# Antibody substitutions against a bacterial DUF5666 domain-containing protein

A glycine on a β-strand distinguished this site on a bacterial DUF5666 domain-containing protein. Having no side chain, it left its backbone open to the antibody, next to valines and charged loops.

Target sequence: MKHLIGMLLLAGTVLSASPSIQAGEEFYGTIEKRPEGKVGTWTIGGREVVVTEKTKLEEDEGPLVVGACVEVEYEGDSVEEIETEKPEKCRKGRNPS

Starting antibody Fv: VH: QVQLVQSGAEVKKPGSSVKVSCKASGGIDSFMYFSWVRQAPGQGLEWMGWILLSTEFANYAQKFQGRVIITADESSNTAYMELNSLKSEDTAVYYCAKIKYYTLDSSGGSYLNFLDIWGQGTMVTVSS VL: DIVLTQTPLSLPVSLGDQASISCRSSQSVLDSNGNNLLHWYLQKPGQSPKLLIYKASNRFSGVPDRFSGSGSGTDFTLKISRVEAEDLGVYFCSQSKYDFPWTFGAGTKLELK

Modelled complex:
């Protein structure tokens, strides 16, 4: 499931909340650094990515090791999923900086 | 079963460069990691670095930073190790080997772990 | 860097002897899940190194059960219960601890008396 932006539509008074949690982001990048275990800060495609116990890890296209191409999916401000991807995906979206 | 075949022995002069190849065949998958390890005559083993074939992402031992270049060609399933500014101390057998990874647990991901398949070695002799 | 110190450097044996080789690490090679990231290789004369034991105590495929590994943290032992001629060669321990460069011990030469 992609992190599509959804707005809460309430009848009556609508407060304009522009929380970053609605701005779903997904990107492809190479794992440059990660913690020994799951939880902590990963560096992917030059970005700091905070991984928690709730973050889903998917290894369908291979292991989540340094050098691997991955897709990072956000739900709001938090990382929902990191999954390995075919290296072609990182050539397309690699080095966004 | 994966097999690793390396290029032939080389004799080099000090100050020159050498490029050793390592071709993989057999049950190759998209997550093939190659490591380079050298062994001077009568000495132990020294890790030099590794590369992931598919992304060409490389990692180097600090000792070799600036002198070693590890590359790969996915279309030929071949990894390369180039060592520059050769000295007599660089006389060694150079091995490529496949890295085996394992998952720490079902939710933790995987790490590169040990060298399960080794090439036959390439003797590089540096002499004046 | 993590230094691995092997003892002895030379181990003369008779066929049928028990052999024991020590590897001591300058710091723990235990990972956050309790795995010991220490491995043993055998290099027979004129051959490439081959994996024997991974993660301290696991025999690699095809390795006879006369080989056993033990230890944790910083102190590790490889044992051969009955040495055969095909076991002669140089034994190396190696560590693959996360975020450290991989290193090897200096080797232990198992040779006939």
């Amino acid at each position: 499931m992609k992190h599509l932006i959804g707005m809460l539509l309430l009848a009556g008074t609508v407060l304009s909340a522009s929380p970053s949690i609605q701005a779903g982001e997904e990107f492809y990048g190479t794992i440059e650094k990660r913690p020994e275990g799951k939880v902590g800060t990963w560096t992917i495609g030059g970005r700091e990515v905070v991984v928690t116990e709730k973050t889903k890890l998917e290894e369908d296209e291979g292991p989540l090791v340094v050098g691997a191409c991955v897709e990072v999916e956000y739900e709001g401000d938090s990382v929902e999923e990191i999954e390995t991807e075919k290296p072609e995906k990182c050539r397309k979206g690699r080095n966004p900086s | 079963q994966v097999q690793l075949v390396q290029s032939g022995a080389e004799v080099k002069k000090p100050g020159s460069s050498v490029k050793v190849s390592c071709k993989a065949s057999g049950g190759i998958d998209s997550f093939m990691y190659f490591s380079w390890v050298r062994q001077a005559p009568g000495q132990g083993l020294e890790w030099m670095g590794w590369i992931l074939l598919s992304t060409e992402f490389a990692n180097y031992a600090q000792k070799f930073q600036g002198r070693v270049i590890i590359t790969a060609d996915e279309s030929s399933n071949t990894a390369y190790m180039e060592l520059n500014s050769l000295k007599s101390e660089d006389t060694a057998v150079y091995y490529c080997a496949k890295i085996k990874y394992y998952t720490l647990d079902s939710s933790g991901g995987s790490y590169l772990n040990f060298l399960d398949i080794w090439g036959q070695g390439t003797m590089v002799t540096v002499s004046s | 860097d993590i230094v691995l110190t092997q003892t002895p450097l030379s181990l003369p044996v008779s066929l049928g002897d028990q052999a024991s080789i020590s590897c001591r690490s300058s710091q723990s090679v235990l990972d956050s899940n309790g795995n010991n990231l220490l491995h043993w290789y055998l290099q027979k004369p004129g051959q490439s190194p081959k994996l024997l034991i991974y993660k301290a105590s696991n025999r690699f495929s095809g390795v006879p059960d006369r080989f056993s590994g033990s230890g944790s943290g910083t102190d590790f032992t490889l044992k051969i219960s009955r040495v055969e001629a095909e076991d002669l060669g140089v034994y190396f321990c190696s560590q693959s601890k996360y975020d450290f460069p991989w290193t090897f011990g200096a080797g232990t030469k198992l040779e006939l008396k």

All structures and outcomes here were computed, and none was measured. H: and L: mark the antibody's heavy and light chains, and unprefixed residues belong to the target. Numbering is sequential along each chain. Each design was made from the running best, initially the starting Fv, and compared with it.

## H:Ser30 to Arg

H:Ser30, in CDR-H1, had no lasting contact with the target. Arginine left predicted binding about the same and was not kept. It formed a salt bridge with Glu61 and a hydrogen bond to its backbone, gains perhaps offset by the cost of immobilizing a long side chain.

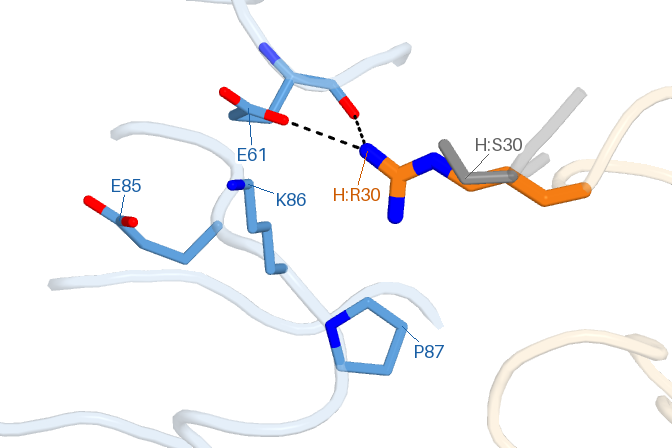
H:Ser30 to Arg, with the old side chain gray, the new one orange, and target residues Glu61, Glu85, Lys86 and Pro87 blue. In every panel, a dashed line is a polar contact in that particular model; some don't hold up in repeat predictions, and the text doesn't count them.

## H:Phe31 to Leu

H:Phe31, also in CDR-H1, lay against Glu61, Gly62, Pro63 and Ala68. The leucine design scored level with the running best, so phenylalanine stayed. Leucine touched only Pro63, suggesting that the ring's other contacts added little by themselves.

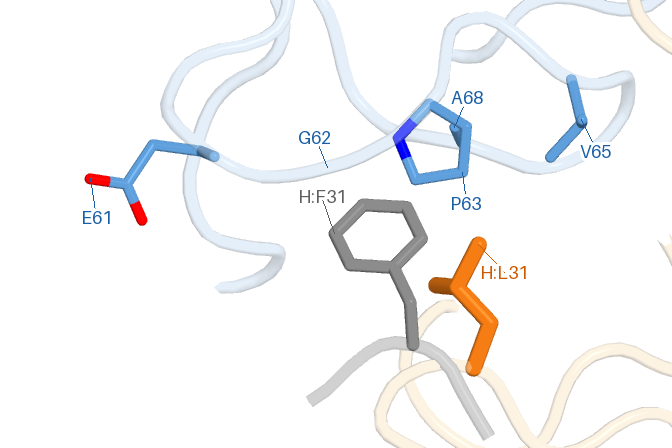
H:Phe31 to Leu, with Glu61, Gly62, Pro63 and Ala68.

## H:Phe57 to Gln

H:Phe57, in CDR-H2, covered Thr30, Glu32, Val66 and Gly67. With glutamine, predicted binding was far weaker, and the substitution was dropped. The variant could not be placed reliably. A flexible amide probably could not replace a broad ring lying across the strands.

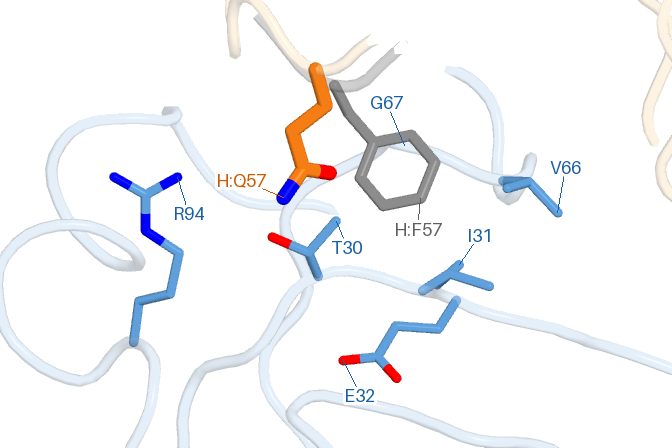
H:Phe57 to Gln, laid onto the earlier pose, with Thr30, Glu32, Val66 and Gly67.

## H:Thr55 to Ser

H:Thr55, in CDR-H2, hydrogen-bonded to the Gly67 backbone and rested against Pro87. Serine was disfavored by the calculation and set aside. The hydrogen bond survived, but the Pro87 contact disappeared, as did those of H:Leu52 with Gly67 and of L:Ser32 and L:Tyr98 with Glu36. Threonine's methyl group may have helped seat the loop.

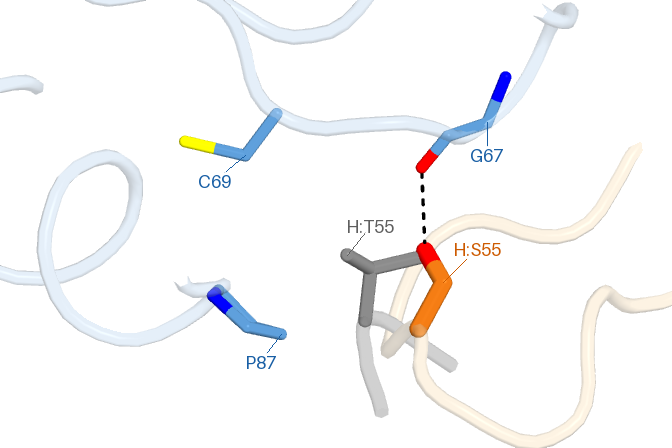
H:Thr55 to Ser, with Gly67, Cys69 and Pro87.

## H:Ser107 to Thr

H:Ser107, in CDR-H3, only grazed Lys38 and Leu57. Threonine scored about the same and was not adopted. It merely brushed Lys38, so the added methyl apparently found little to bury against.

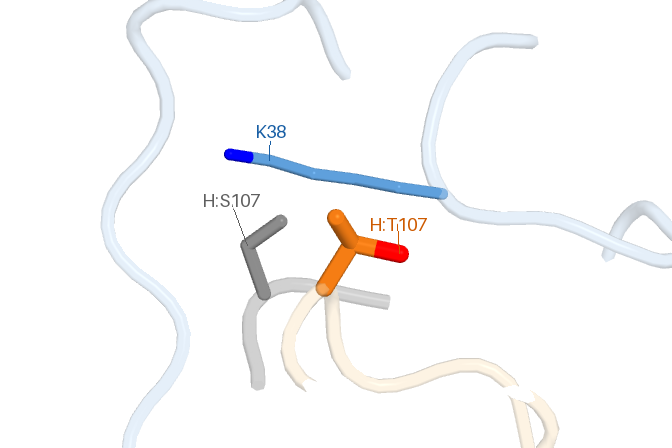
H:Ser107 to Thr, with Lys38.

## H:Ser54 to Thr and H:Thr55 to Leu

In CDR-H2, the H:Ser54 backbone hydrogen-bonded to Arg91, while H:Thr55 engaged Gly67 and Pro87. This pair scored below the running best and was discarded. No dependable pose emerged. Leucine lacks the hydroxyl that bonded to Gly67, a plausible cause, although neither substitution was tested alone.

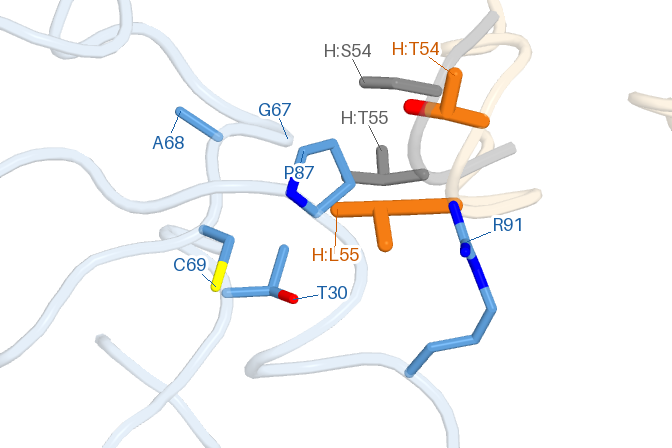
H:Ser54 to Thr and H:Thr55 to Leu, with Gly67, Pro87 and Arg91.

## H:Phe57 to Ser

Serine replaced the H:Phe57 ring that spanned Thr30, Glu32, Val66 and Gly67. The design was far less likely to bind, by the model, and phenylalanine remained. Its placement was uncertain. Together with the glutamine result, this suggested that the patch needed a large nonpolar surface.

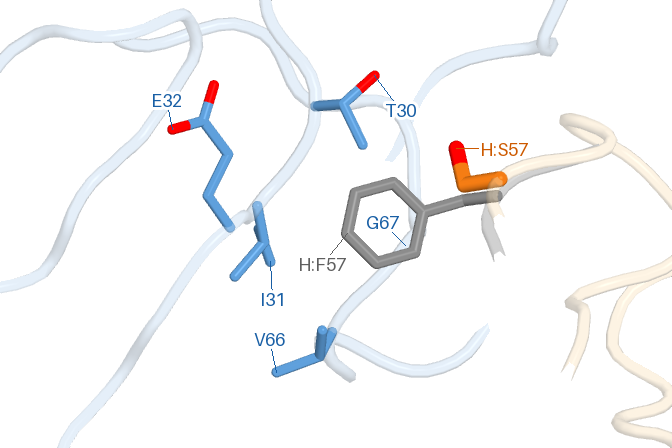
H:Phe57 to Ser, with Thr30, Glu32, Val66 and Gly67.

## H:Phe31 to Tyr and H:Ser107 to Gly

H:Phe31 contacted Glu61, Gly62, Pro63 and Ala68, whereas H:Ser107 skimmed Lys38 and Leu57. The design was predicted to bind more tightly and became the running best.

H:Tyr31 kept the ring's contacts, reached Thr84 and Pro87, and hydrogen-bonded to the backbones of Cys69 and Glu85. The pose shifted, bringing H:Ser30 against Pro87, while H:Gly107 stayed peripheral. A hydroxyl anchoring the ring to the target's backbone seemed the likelier explanation, but glycine's flexibility could also have contributed.

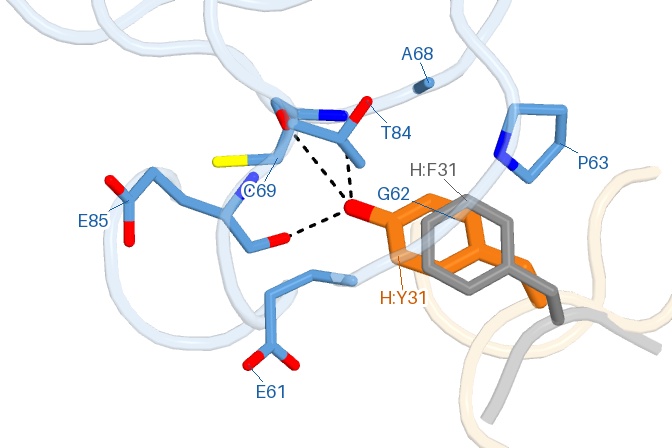
H:Phe31 to Tyr, with the old binder laid onto the new pose, near Pro63, Cys69, Thr84 and Glu85.

## H:Tyr33 to Phe

H:Tyr33, in CDR-H1, sat against Val65 and now hydrogen-bonded to the Val66 backbone. Predicted binding hardly changed with phenylalanine, and tyrosine was retained. The ring still met Val65. In a shifted pose, H:Thr55 gained contact with Pro87, H:Ser30 and H:Tyr31 lost it, and H:Tyr31 also left Thr84. This hydroxyl appeared dispensable.

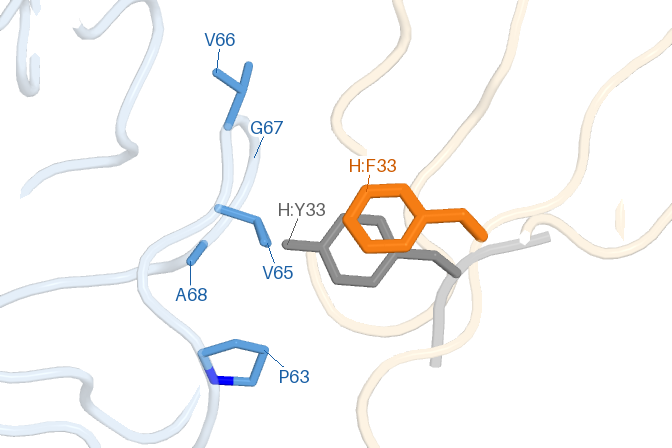
H:Tyr33 to Phe, with Pro63, Val65 and Val66.

## L:Ser32 to Ile

In the running best, L:Ser32 of CDR-L1 made only glancing contact with Glu36 and Gly37. Isoleucine scored above it and was carried forward. It packed against both residues and hydrogen-bonded to Glu36 through its own backbone, although L:Tyr98 lost contact with Arg34. The larger, branched side chain probably filled space beside this target loop.

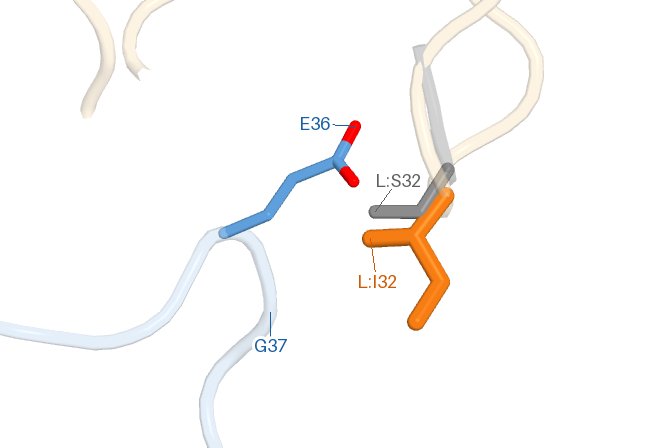
L:Ser32 to Ile, with Glu36 and Gly37.

## L:Tyr98 to Phe

L:Tyr98, in CDR-L3, lay on Pro35 and Glu36. Predicted binding was stronger with phenylalanine, which joined the running best. The ring held those contacts and regained Arg34. Without a hydroxyl to accommodate, it may have settled closer to the loop.

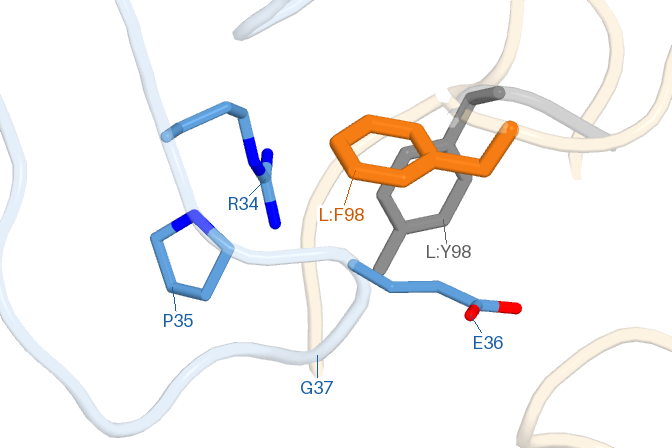
L:Tyr98 to Phe, with Arg34, Pro35 and Glu36.

## H:Gly108 to Ser and H:Ser110 to Tyr

In CDR-H3, H:Gly108 scarcely reached Leu57, while H:Ser110 touched Pro63 and hydrogen-bonded to Glu59 through both backbone and side chain. The pair was predicted to bind more weakly and was not kept.

H:Ser108 bonded backbone to backbone with Lys38, and H:Tyr110 lay against Arg34, Val65 and Val66. The H:Gly107 backbone gained bonds to Arg34 and Glu59, but H:Leu112 lost Val65 and H:Tyr31 lost Glu61 and Pro87. The added bulk seemingly rearranged the loop at a net cost, for which either substitution could have been responsible.

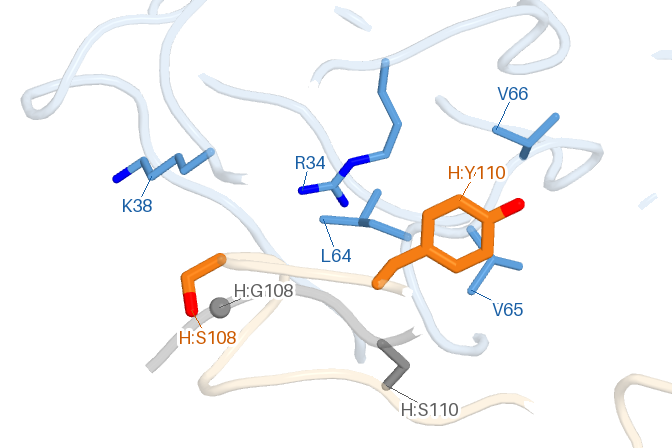
H:Gly108 to Ser and H:Ser110 to Tyr, with the old binder laid onto the new pose, near Arg34, Lys38, Val65 and Val66.

## H:Thr55 to Ser and L:Phe98 to Pro

H:Thr55 bonded to the Gly67 backbone, and L:Phe98 covered Arg34, Pro35 and Glu36. The calculation heavily disfavored this design, leaving the running best unchanged. H:Ser55 hardly met Gly67, and L:Pro98 retained only Glu36. Serine had already been disfavored alone, and losing the aromatic ring probably deepened the penalty.

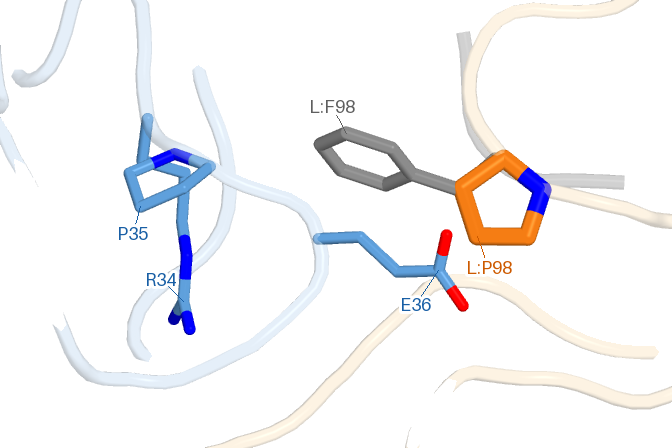
L:Phe98 to Pro, with Arg34, Pro35 and Glu36.

## H:Ser30 to Asp and L:Lys97 to Tyr

H:Ser30 touched Pro87, while L:Lys97, in CDR-L3, had no consistent target partner. The design was more likely to bind, by the model, and both substitutions were kept.

H:Asp30 still touched Pro87, and L:Tyr97 hydrogen-bonded to Glu36. Elsewhere, H:Tyr111 and the H:Ser110 backbone gained bonds to Arg34, and H:Tyr31 contacted Thr84. A fuller polar network around Arg34 and Glu36 was a plausible reason, though neither substitution was isolated.

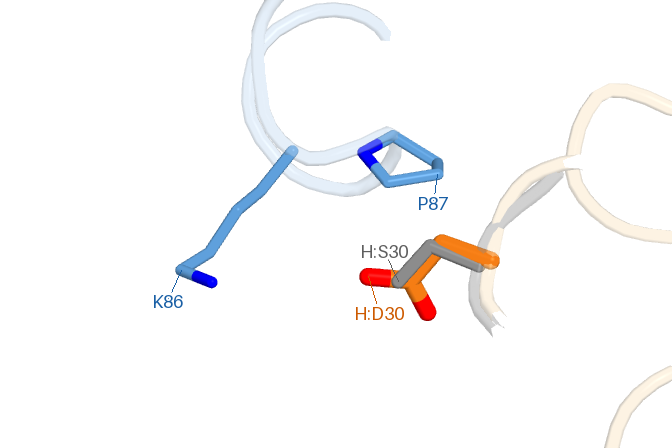
H:Ser30 to Asp, with Lys86 and Pro87.

## H:Gly108 to Tyr

H:Gly108 lightly touched Arg34, Lys38 and Leu57. Tyrosine scored far below the running best and was dropped. Its backbone bonded to Arg34, but H:Ser110 lost its own bond there, H:Tyr33 lost one to the Val65 backbone, and H:Tyr31 left Thr84. The loop probably depended on glycine's small size or backbone freedom.

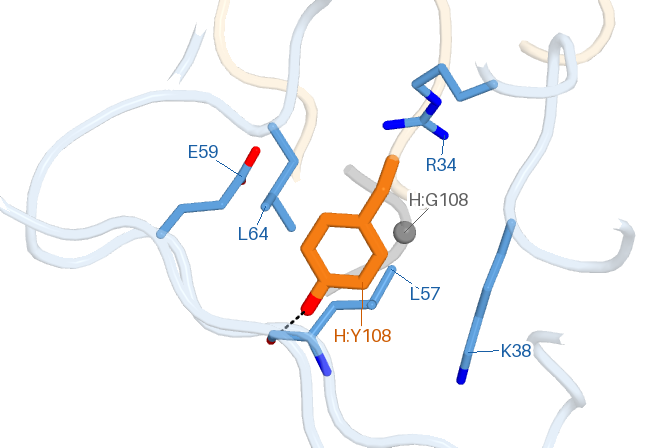
H:Gly108 to Tyr, with Arg34, Lys38 and Leu57.

## The substitutions carried forward

The overall best design combined H:Ser30 to Asp, H:Phe31 to Tyr, H:Ser107 to Gly, L:Ser32 to Ile, L:Lys97 to Tyr and L:Tyr98 to Phe. It scored far above the start, and its interface was predicted with confidence.

Final Fv: VH: QVQLVQSGAEVKKPGSSVKVSCKASGGIDDYMYFSWVRQAPGQGLEWMGWILLSTEFANYAQKFQGRVIITADESSNTAYMELNSLKSEDTAVYYCAKIKYYTLDSGGGSYLNFLDIWGQGTMVTVSS VL: DIVLTQTPLSLPVSLGDQASISCRSSQSVLDINGNNLLHWYLQKPGQSPKLLIYKASNRFSGVPDRFSGSGSGTDFTLKISRVEAEDLGVYFCSQSYFDFPWTFGAGTKLELK

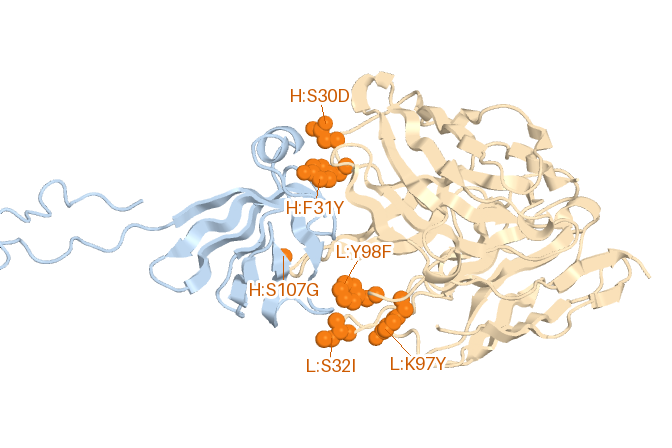
The final complex, with the target pale blue, the binder pale orange and side chains differing from the start as orange spheres.

## What the predictions favored

Around Gly67, the predictions favored a broad nonpolar ring, H:Phe57, and a branched hydroxyl side chain, H:Thr55. Nearby they favored H:Tyr31, whose hydroxyl reached the Cys69 and Glu85 backbones, although it arrived together with H:Gly107. Along Arg34 to Gly37, they favored nonpolar packing from L:Ile32 and L:Phe98, with L:Tyr97 as a likely useful partner for Glu36. H:Trp50 on Val66, H:Tyr101 on Pro63, H:Tyr111 on Arg34 and Glu36, and a salt bridge from framework H:Glu74 to Arg91 also lined the interface, but were never varied.

Arginine at H:30, phenylalanine at H:33 and threonine at H:107 made little computed difference. The predictions argued against polar replacements for H:Phe57, serine at H:55 and bulk at H:Gly108. On the weaker evidence of paired substitutions, they also argued against leucine at H:55, tyrosine at H:110 and proline at L:98.